Nanobody variants against a Hirschia thioesterase superfamily protein

The target was a thioesterase superfamily protein from Hirschia.

Target sequence: MDNRHSIPNGFVPIVDRGPLVDLLGPFYRYQSKDNTSPKTFGFMPENRHTNNLGFMHGGMISTLLDVFMAQALSEIYDQKLVTLTLKIEFHHVIMIGKWVEAEVTLNKVSDNLTTISATLNSRNRVCASAIGSFKLFKR

Starting nanobody (VHH), numbered sequentially along the chain: QVQLQESGGGLVQAGGSLRLSCAASGNLDDFRFIGWYRQAPGKEREFVAGIYGGGLLYADSVKGRFTISRDNAKNTVYLQMNSLKPEDTAVYYCAASLKGGRRQYWGQGTQVTVSS

The predicted pose of the binder on its target:
């Protein structure tokens, strides 16, 4: 069985985010002591993530962005959260076997609403960008 | 509940080998992920190697020197560590997540010390 993958140092698998992340993963987060924005995440596209042209499916890109935005919030705030909006622009295809990094920035944080932006980067280019909003539940 | 018990740590000279074992209280086929992290004094815990689905994952710093494997009959995961270096000195933790679960389980850790 030749299923060996190397991941860049500092990245760890995200394994505690429920059945969708488990099914589609591994997804990765960059482990850092600094609990500030921006946050870095990673992913290695495989054949099972592709559309019928062999590039990463737009729905899979959308899933990555939603998961990484939610993960970034949960690393900073110990609160339950849900996605309210997600607007994505696709700029370049993402290819199998080319490491993908996300950079996630918290733009506005209030008691009820957090606005987040993110990019997915691969092969030294921004392949997708997104703006999302999330509801944080009060304690 | 999942219980994980590490064994096999110890003192070894640089260039030497150790094999760590992680015995799980359940069937290994129930895990989405099972693998190893390590933490050196004053450093953050870092990923070392793991089994995710059917795939083997390795941190860049250990690829080629460490091999992860499993024995389903014993519900045990192994980390074979070869060509050990002083910078491999750390407490090694076994960790696992169930398929579809929202929790990661941790062992108590086993000390590995590599002397020059």
């Amino acid at each position: 069985m030749d299923n060996r993958h190397s991941i860049p140092n500092g990245f760890v698998p995200i394994v505690d985010r429920g059945p969708l992340v488990d099914l589609l993963g591994p997804f990765y987060r960059y482990q850092s002591k600094d609990n500030t924005s921006p946050k870095t995440f990673g992913f290695m596209p495989e054949n099972r993530h592709t559309n019928n042209l062999g590039f990463m499916h737009g729905g899979m890109i959308s899933t990555l962005l939603d998961v990484f935005m939610a993960q970034a919030l949960s690393e900073i705030y110990d609160q339950k959260l849900v996605t309210l909006t997600l607007k994505i622009e696709f700029h370049h295809v993402i290819m199998i076997g080319k490491w993908v990094e996300a950079e996630v920035t918290l733009n506005k944080v209030s008691d009820n609403l957090t606005t987040i932006s993110a990019t997915l980067n691969s092969r030294n280019r921004v392949c997708a960008s997104a703006i999302g909003s999330f509801k944080l539940f009060k304690r | 509940q999942v219980q994980l018990q590490e064994s096999g740590g110890g003192l070894v000279q640089a260039g030497g080998s150790l094999r760590l074992s992680c015995a799980a209280s359940g069937n290994l086929d129930d895990f989405r992920f099972i693998g190893w992290y390590r933490q050196a004094p004053g450093k953050e815990r870092e990923f070392v190697a793991g089994i995710y689905g059917g795939g083997l994952l390795y941190a860049d710093s250990v690829k080629g020197r460490f091999t992860i494997s499993r024995d389903n009959a014993k519900n045990t995961v192994y980390l074979q560590m070869n060509s050990l270096k002083p910078e491999d000195t750390a407490v090694y933790y076994c960790a696992a997540s169930l398929k579809g679960g929202r929790r990661q389980y941790w062992g108590q850790g086993t000390q590995v010390t590599v002397s020059s």

All structures and binding effects described here were computed rather than measured.

The first variant put leucine in place of Phe33 in CDR1 and aspartate in place of Leu57 in CDR2. Predicted binding was far weaker than for the starting design, which remained the parent. Phe33 had rested against target Val15, and Leu57 against target Pro26. The variant could not be placed reliably on the target, so its contacts were unknown. A charge beside the nonpolar proline may have been costly, as may the loss of the aromatic ring.

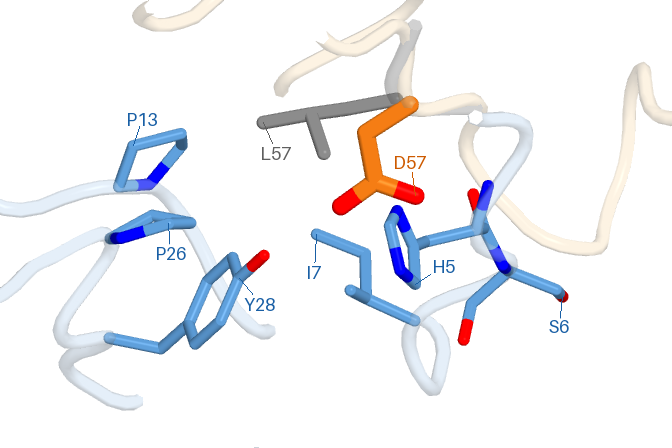
Aspartate (orange) in place of Leu57 (gray), with the variant overlaid on the parent's pose and target residues including Ile7, Pro13 and Pro26 in blue. Each close-up shows one of several predicted models, with close polar atoms joined by dashes; some don't hold up in repeat predictions, and the text doesn't count them.

With valine in place of Phe33 and isoleucine in place of Leu56, predicted binding was again much weaker. Leu56 had paired its backbone with those of target Asn3 and His5 and lain against target Arg4. No dependable model of the new complex emerged. Valine may have been too short to cover target Val15 as Phe33 had, though either mutation could have been responsible.

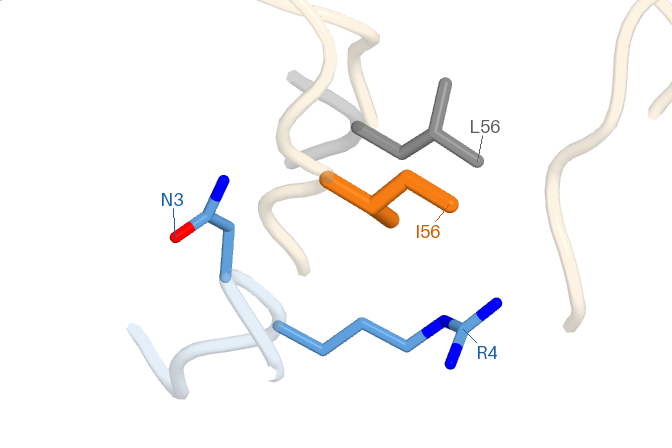
Isoleucine in place of Leu56, with target Asn3 and Arg4.

Isoleucine in place of Arg32 and glutamine in place of Tyr58 made predicted binding stronger, and this variant became the parent. Ile32 touched target Asp22, as the arginine had. Gln58 kept the backbone hydrogen bonds to target His5 and Ile7 and the contact with Arg4, and also reached Ser6. Elsewhere, binder Phe33 met target Pro13 and the backbone of binder Gln104 bonded to target Asp16, while binder Tyr52 lost its bond to the backbone of target Asp22. Arg32 had shown no salt bridge, which may explain why its charge was dispensable, but neither mutation could be credited alone.

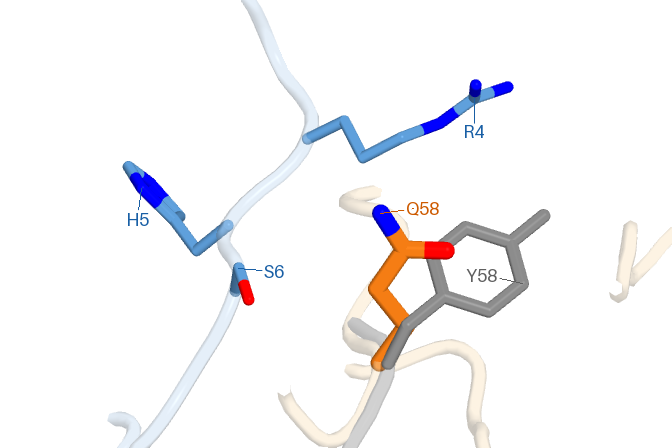
Glutamine in place of Tyr58, with target Arg4, His5 and Ser6.

The next variant carried three CDR2 mutations: lysine in place of Tyr52, serine in place of Gly54 and valine in place of Ala59. It was predicted to bind far more weakly. Tyr52 had lain over target Gly25 and Pro26 and hydrogen-bonded to the backbone of Val21. Lysine kept the Pro26 contact, lost Gly25 and bonded to the backbone of target Asp22 instead. Ser54 added a hydrogen bond to target Asn3 and Val59 settled against target Asn9, while binder Gln104 lost its bond to target Asp16. A flexible, charged chain was probably a poor substitute for the flat ring.

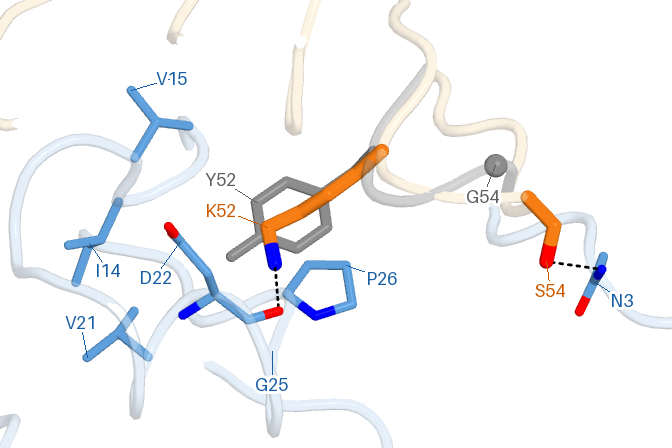
Lysine in place of Tyr52 and serine in place of Gly54, with target Asn3, Val21, Asp22, Gly25 and Pro26.

Methionine in place of Ile32, together with tyrosine in place of Lys99 in CDR3, left predicted binding about the same, and the parent was kept. Met32 met target Asp22 just as isoleucine had, and residue 99 only grazed that aspartate before and after. Binder Leu56 and Leu57 gained contacts near the target's N terminus, and Gln104 lost its bond to target Asp16, with no evident net effect.

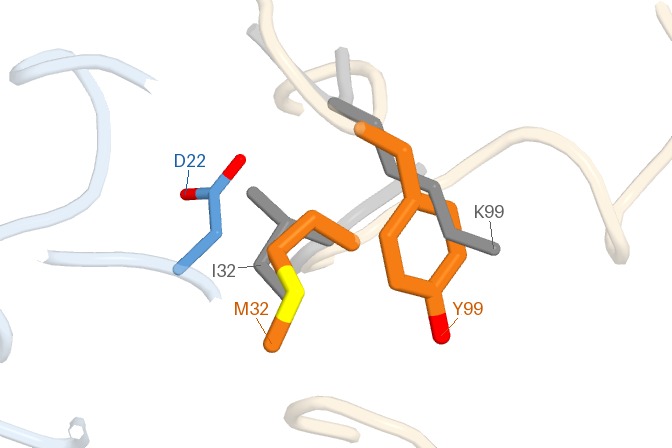
Methionine in place of Ile32 and tyrosine in place of Lys99, with target Asp22.

With arginine in place of Gly55 in CDR2 and threonine in place of Ser97 in CDR3, predicted binding grew stronger, and both mutations were carried forward. The glycine had scarcely reached target Asn3. Arginine lay against target Asn3, Glu46 and Arg48 and formed a salt bridge with Glu46, although this brought it near the like charge of Arg48. Thr97 stayed on target Val15 but lacked the serine's hydrogen bond to Asp16. Binder Gln104 also lost its bond to that aspartate, and Gln58 left target Ser6. The new contacts made arginine the likelier source of the gain, though it was not tested alone.

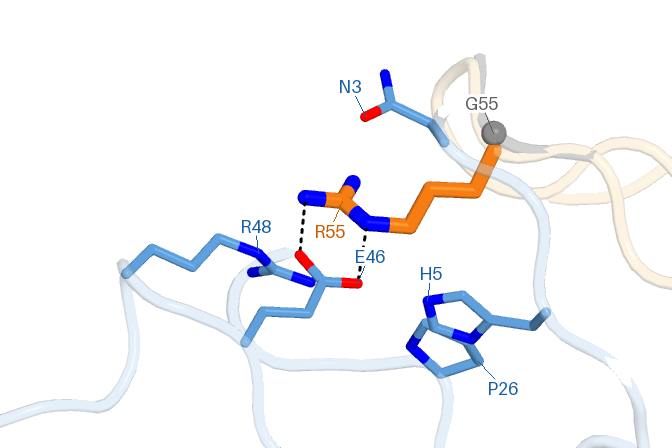
Arginine in place of Gly55, with target Asn3, Glu46 and Arg48.

Lysine in place of Ile32 and asparagine in place of Arg55 made little difference to predicted binding, and neither was retained. Lys32 formed a salt bridge with target Asp22 and a hydrogen bond to the backbone of target Val15. Asn55 exchanged the salt bridge with target Glu46 for a hydrogen bond, giving up the arginine's packing but removing the charge beside target Arg48. Binder Gly54 and Asp60 gained contacts, while Tyr52 and Gly100 lost hydrogen bonds. The gains and losses may simply have cancelled.

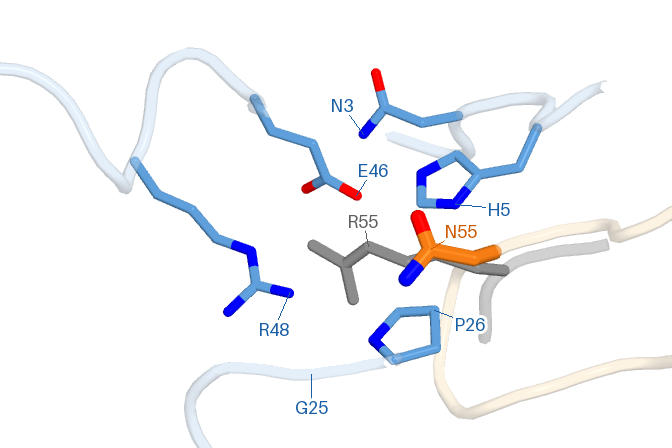
Asparagine in place of Arg55, with target Asn3, Glu46 and Arg48.

Another variant had asparagine in place of both Phe33 and Tyr52, and its predicted binding was much weaker. Asn33 hardly reached target Val15. Asn52 touched only target Pro26, whereas tyrosine had also covered Val15 and Gly25 and bonded to the Val21 backbone. Binder Lys63 came away from target Ser6 as well. Small polar amides seemed unable to cover this largely nonpolar patch as the rings had.

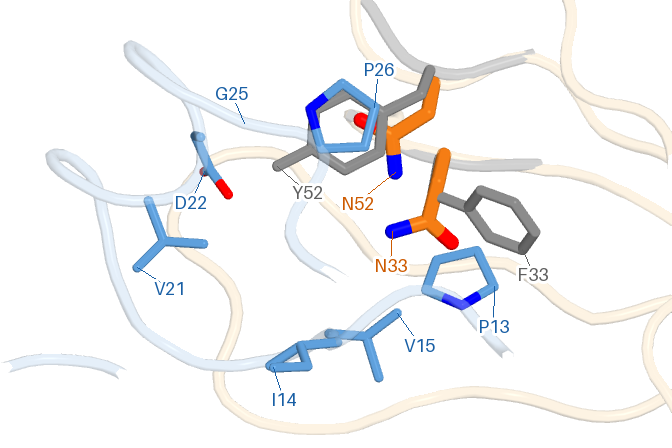
Asparagine in place of Phe33 and Tyr52, with target Val15, Val21, Gly25 and Pro26.

Leucine in place of Tyr52 and tyrosine in place of Thr97 weakened predicted binding sharply. Both original residues had leaned on target Val15, and the variant's position on the target was too uncertain to assign contacts. Leucine could not supply the tyrosine's side-chain hydrogen bond, and a bulky ring at position 97 may have crowded the interface.

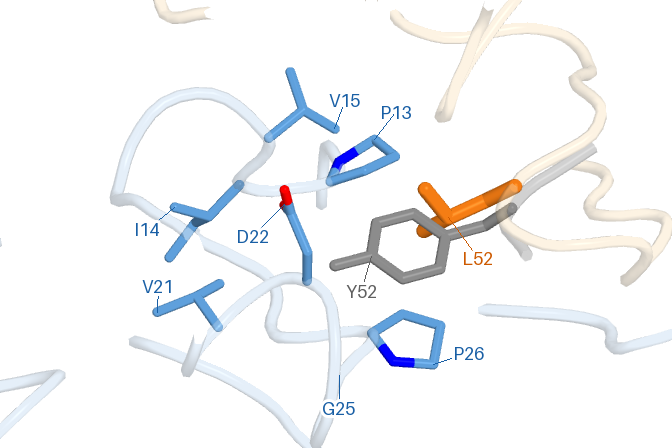
Leucine in place of Tyr52, with target Val15, Val21, Gly25 and Pro26.

With asparagine in place of Gly54 and threonine in place of Gly101, predicted binding was essentially unchanged, so the parent stood. Residue 54 only brushed target Asn3 in either form. Gly101, in CDR3, had skimmed target Val15 and Asp16, and threonine made no lasting contact, although neighbouring Arg102 now met target Asp16. Both positions lay at the edge of the interface, which probably explained their tolerance.

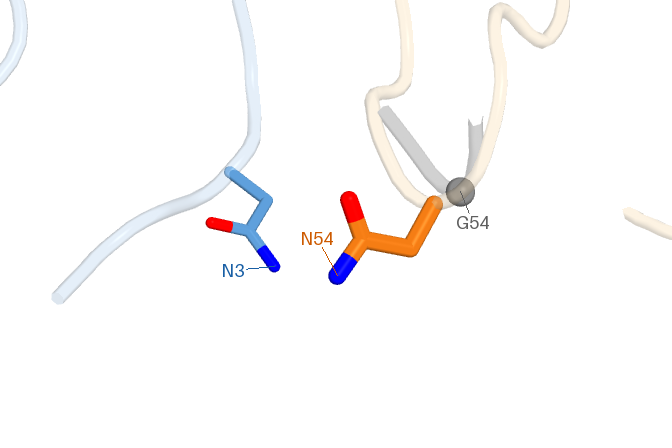
Asparagine in place of Gly54, with target Asn3.

Glutamate in place of Tyr52, combined with arginine in place of Gly100, gave far weaker predicted binding. The model found no convincing arrangement for the complex. Glutamate would have set a negative charge on the patch that tyrosine covered, close to target Asp22. Arginine may also have disturbed the CDR3 loop where the Gly100 backbone had bonded to that aspartate.

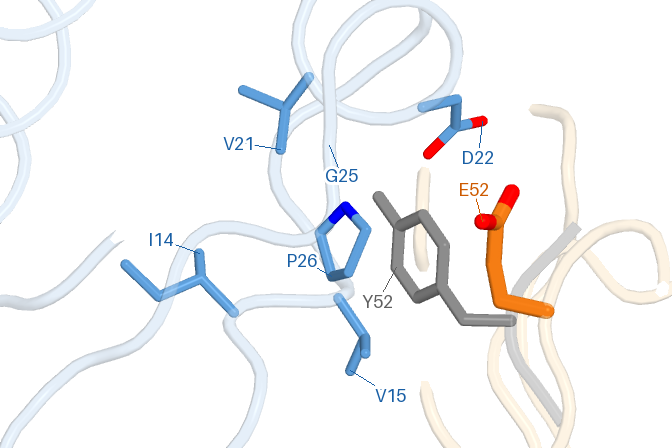
Glutamate in place of Tyr52, with the variant overlaid on the parent's pose beside target Val15, Val21, Asp22 and Pro26.

Leucine in place of Tyr52 was then paired with lysine in place of Gly101, and predicted binding was weaker. Leu52 still touched target Val15 and Pro26 but lost Gly25 and the hydrogen bond to Val21. Lys101 only skirted the target loop from Val15 to Gly18. Binder Arg55 shifted its packing from target Glu46 to His5 and Pro26, binder Leu57 left Pro26, and binder Arg102 reached target Arg17. The drop was smaller than when Leu52 came with Tyr97, suggesting that the partner mutation mattered and that leucine could do part of the ring's job.

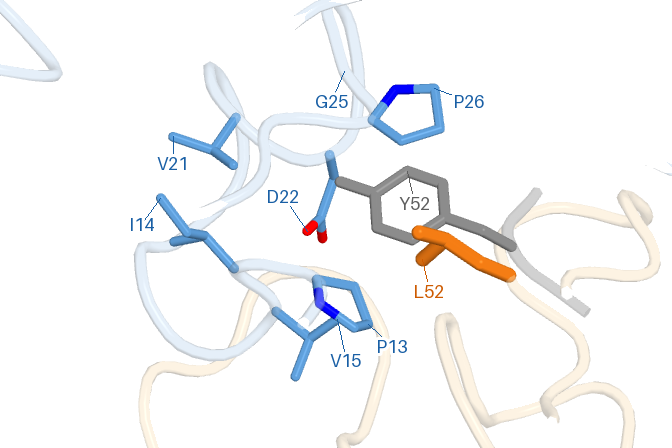
Leucine in place of Tyr52, with target Pro13, Val15, Val21 and Pro26.

A variant with arginine in place of Tyr52 and tyrosine in place of Arg55 was predicted to bind much more weakly. Its contacts could not be modelled with confidence. The exchange removed both the ring over target Gly25 and Pro26 and the charge that had paired with target Glu46, plausibly leaving each side chain facing a less suitable surface.

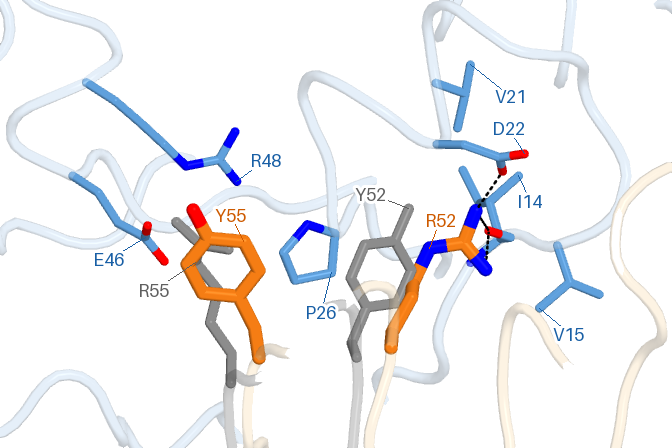
Arginine in place of Tyr52 and tyrosine in place of Arg55, with target Val15, Pro26, Glu46 and Arg48.

With glutamine in place of Tyr52, alanine in place of Gly54 and leucine in place of Lys99, predicted binding was far weaker. Of the tyrosine's partners on the target, Gln52 retained only Pro26. The Ala54 backbone bonded to target Asn3, Leu99 met target Asp22, and binder Arg55 picked up target His5 and Pro26. These additions apparently could not make up for the missing ring and hydroxyl.

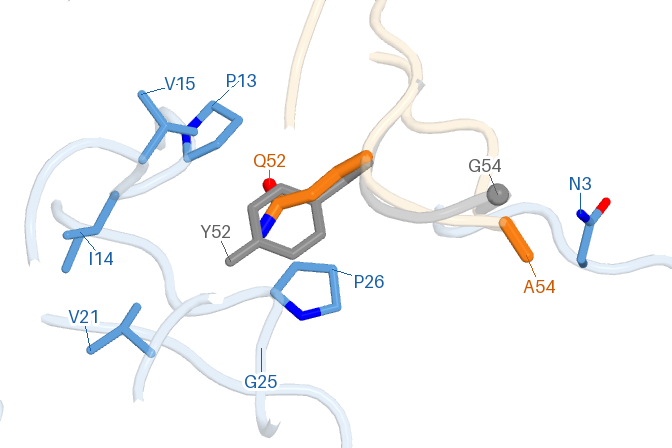
Glutamine in place of Tyr52 and alanine in place of Gly54, with target Asn3, Val15, Val21 and Pro26.

Tyrosine in place of Gln58 and serine in place of Thr97, both reversions, came together with glycine in place of Arg103 in CDR3. Predicted binding was stronger, and this variant became the parent. Tyr58 lay against target Arg4 while preserving the backbone pairing with His5 and Ile7, and Ser97 stayed on target Val15. Arg103 had made only glancing contact with target Asp16, whereas glycine bonded to it through the backbone, perhaps helped by its flexibility. Binder Arg55 also gained contact with target His5 and Pro26. The share due to each mutation was not resolved.

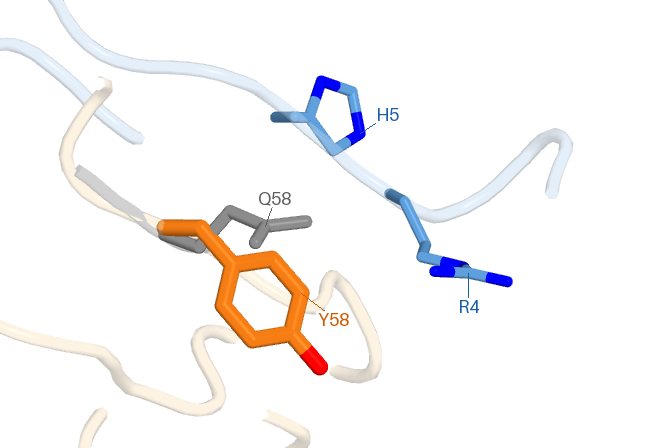
Tyrosine in place of Gln58, with target Arg4 and His5.

Valine in place of Leu56, threonine in place of Tyr58 and alanine in place of Ser97 left predicted binding roughly level, and the parent was retained. Val56 and Thr58 lost their packing against target Arg4, and Val56 also against Asn3, but both kept their backbone hydrogen bonds. Ala97 still touched target Val15. Binder Leu57 and Gln104 gained contacts, while Arg55 and Asp60 lost some. Backbone pairing seemed to matter more than side-chain size at positions 56 and 58.

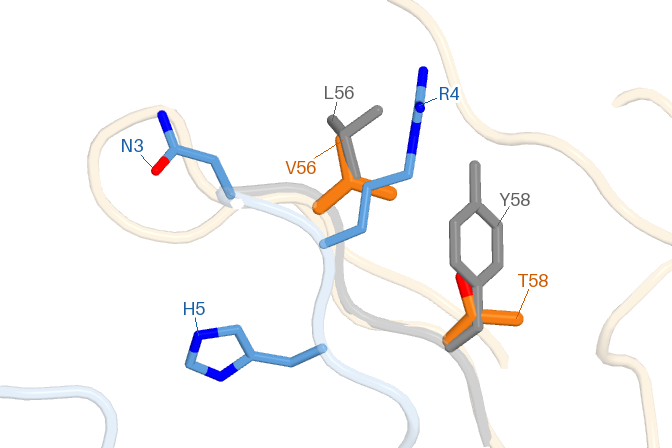
Valine in place of Leu56 and threonine in place of Tyr58, with target Asn3, Arg4 and His5.

The best design overall was that retained parent, with far stronger predicted binding than the starting nanobody and a confidently modelled interface. It differed from the start by isoleucine in place of Arg32, arginine in place of Gly55 and glycine in place of Arg103.

Final sequence: QVQLQESGGGLVQAGGSLRLSCAASGNLDDFIFIGWYRQAPGKEREFVAGIYGGRLLYADSVKGRFTISRDNAKNTVYLQMNSLKPEDTAVYYCAASLKGGRGQYWGQGTQVTVSS

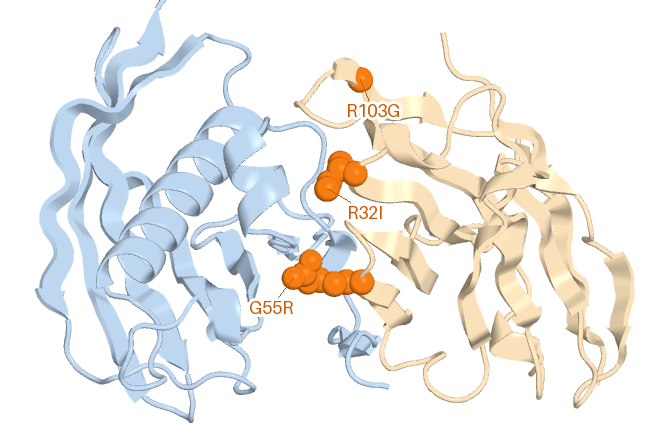
The final complex, with the target in pale blue, the binder in pale orange and the side chains that differ from the start as orange spheres.

Taken together, the predictions favored aromatic side chains against the target's nonpolar patch: binder Phe33 on target Pro13 and Val15, and binder Tyr52 on target Gly25 and Pro26, hydrogen-bonded to the Val21 backbone. They also favored keeping the backbone of binder residues 56, 58 and 60 paired with target Asn3, His5 and Ile7. Framework residues Tyr37 and Phe47 added packing around target Val12 but were never varied. Toward the edges, the preferred binder had arginine at 55 reaching target Glu46, a small residue at 97 against target Val15, and glycine at 103 beside target Asp16. Isoleucine, methionine and lysine all appeared acceptable at 32, as did asparagine at 55 alongside Lys32.

The predictions argued most consistently against replacing binder Tyr52 or Phe33, since every variant lacking either was computed to bind more weakly. They also disfavored, on thinner evidence, a negative charge at binder position 57 and a bulky ring at 97. Because every variant combined mutations, these preferences for single positions remained inferences.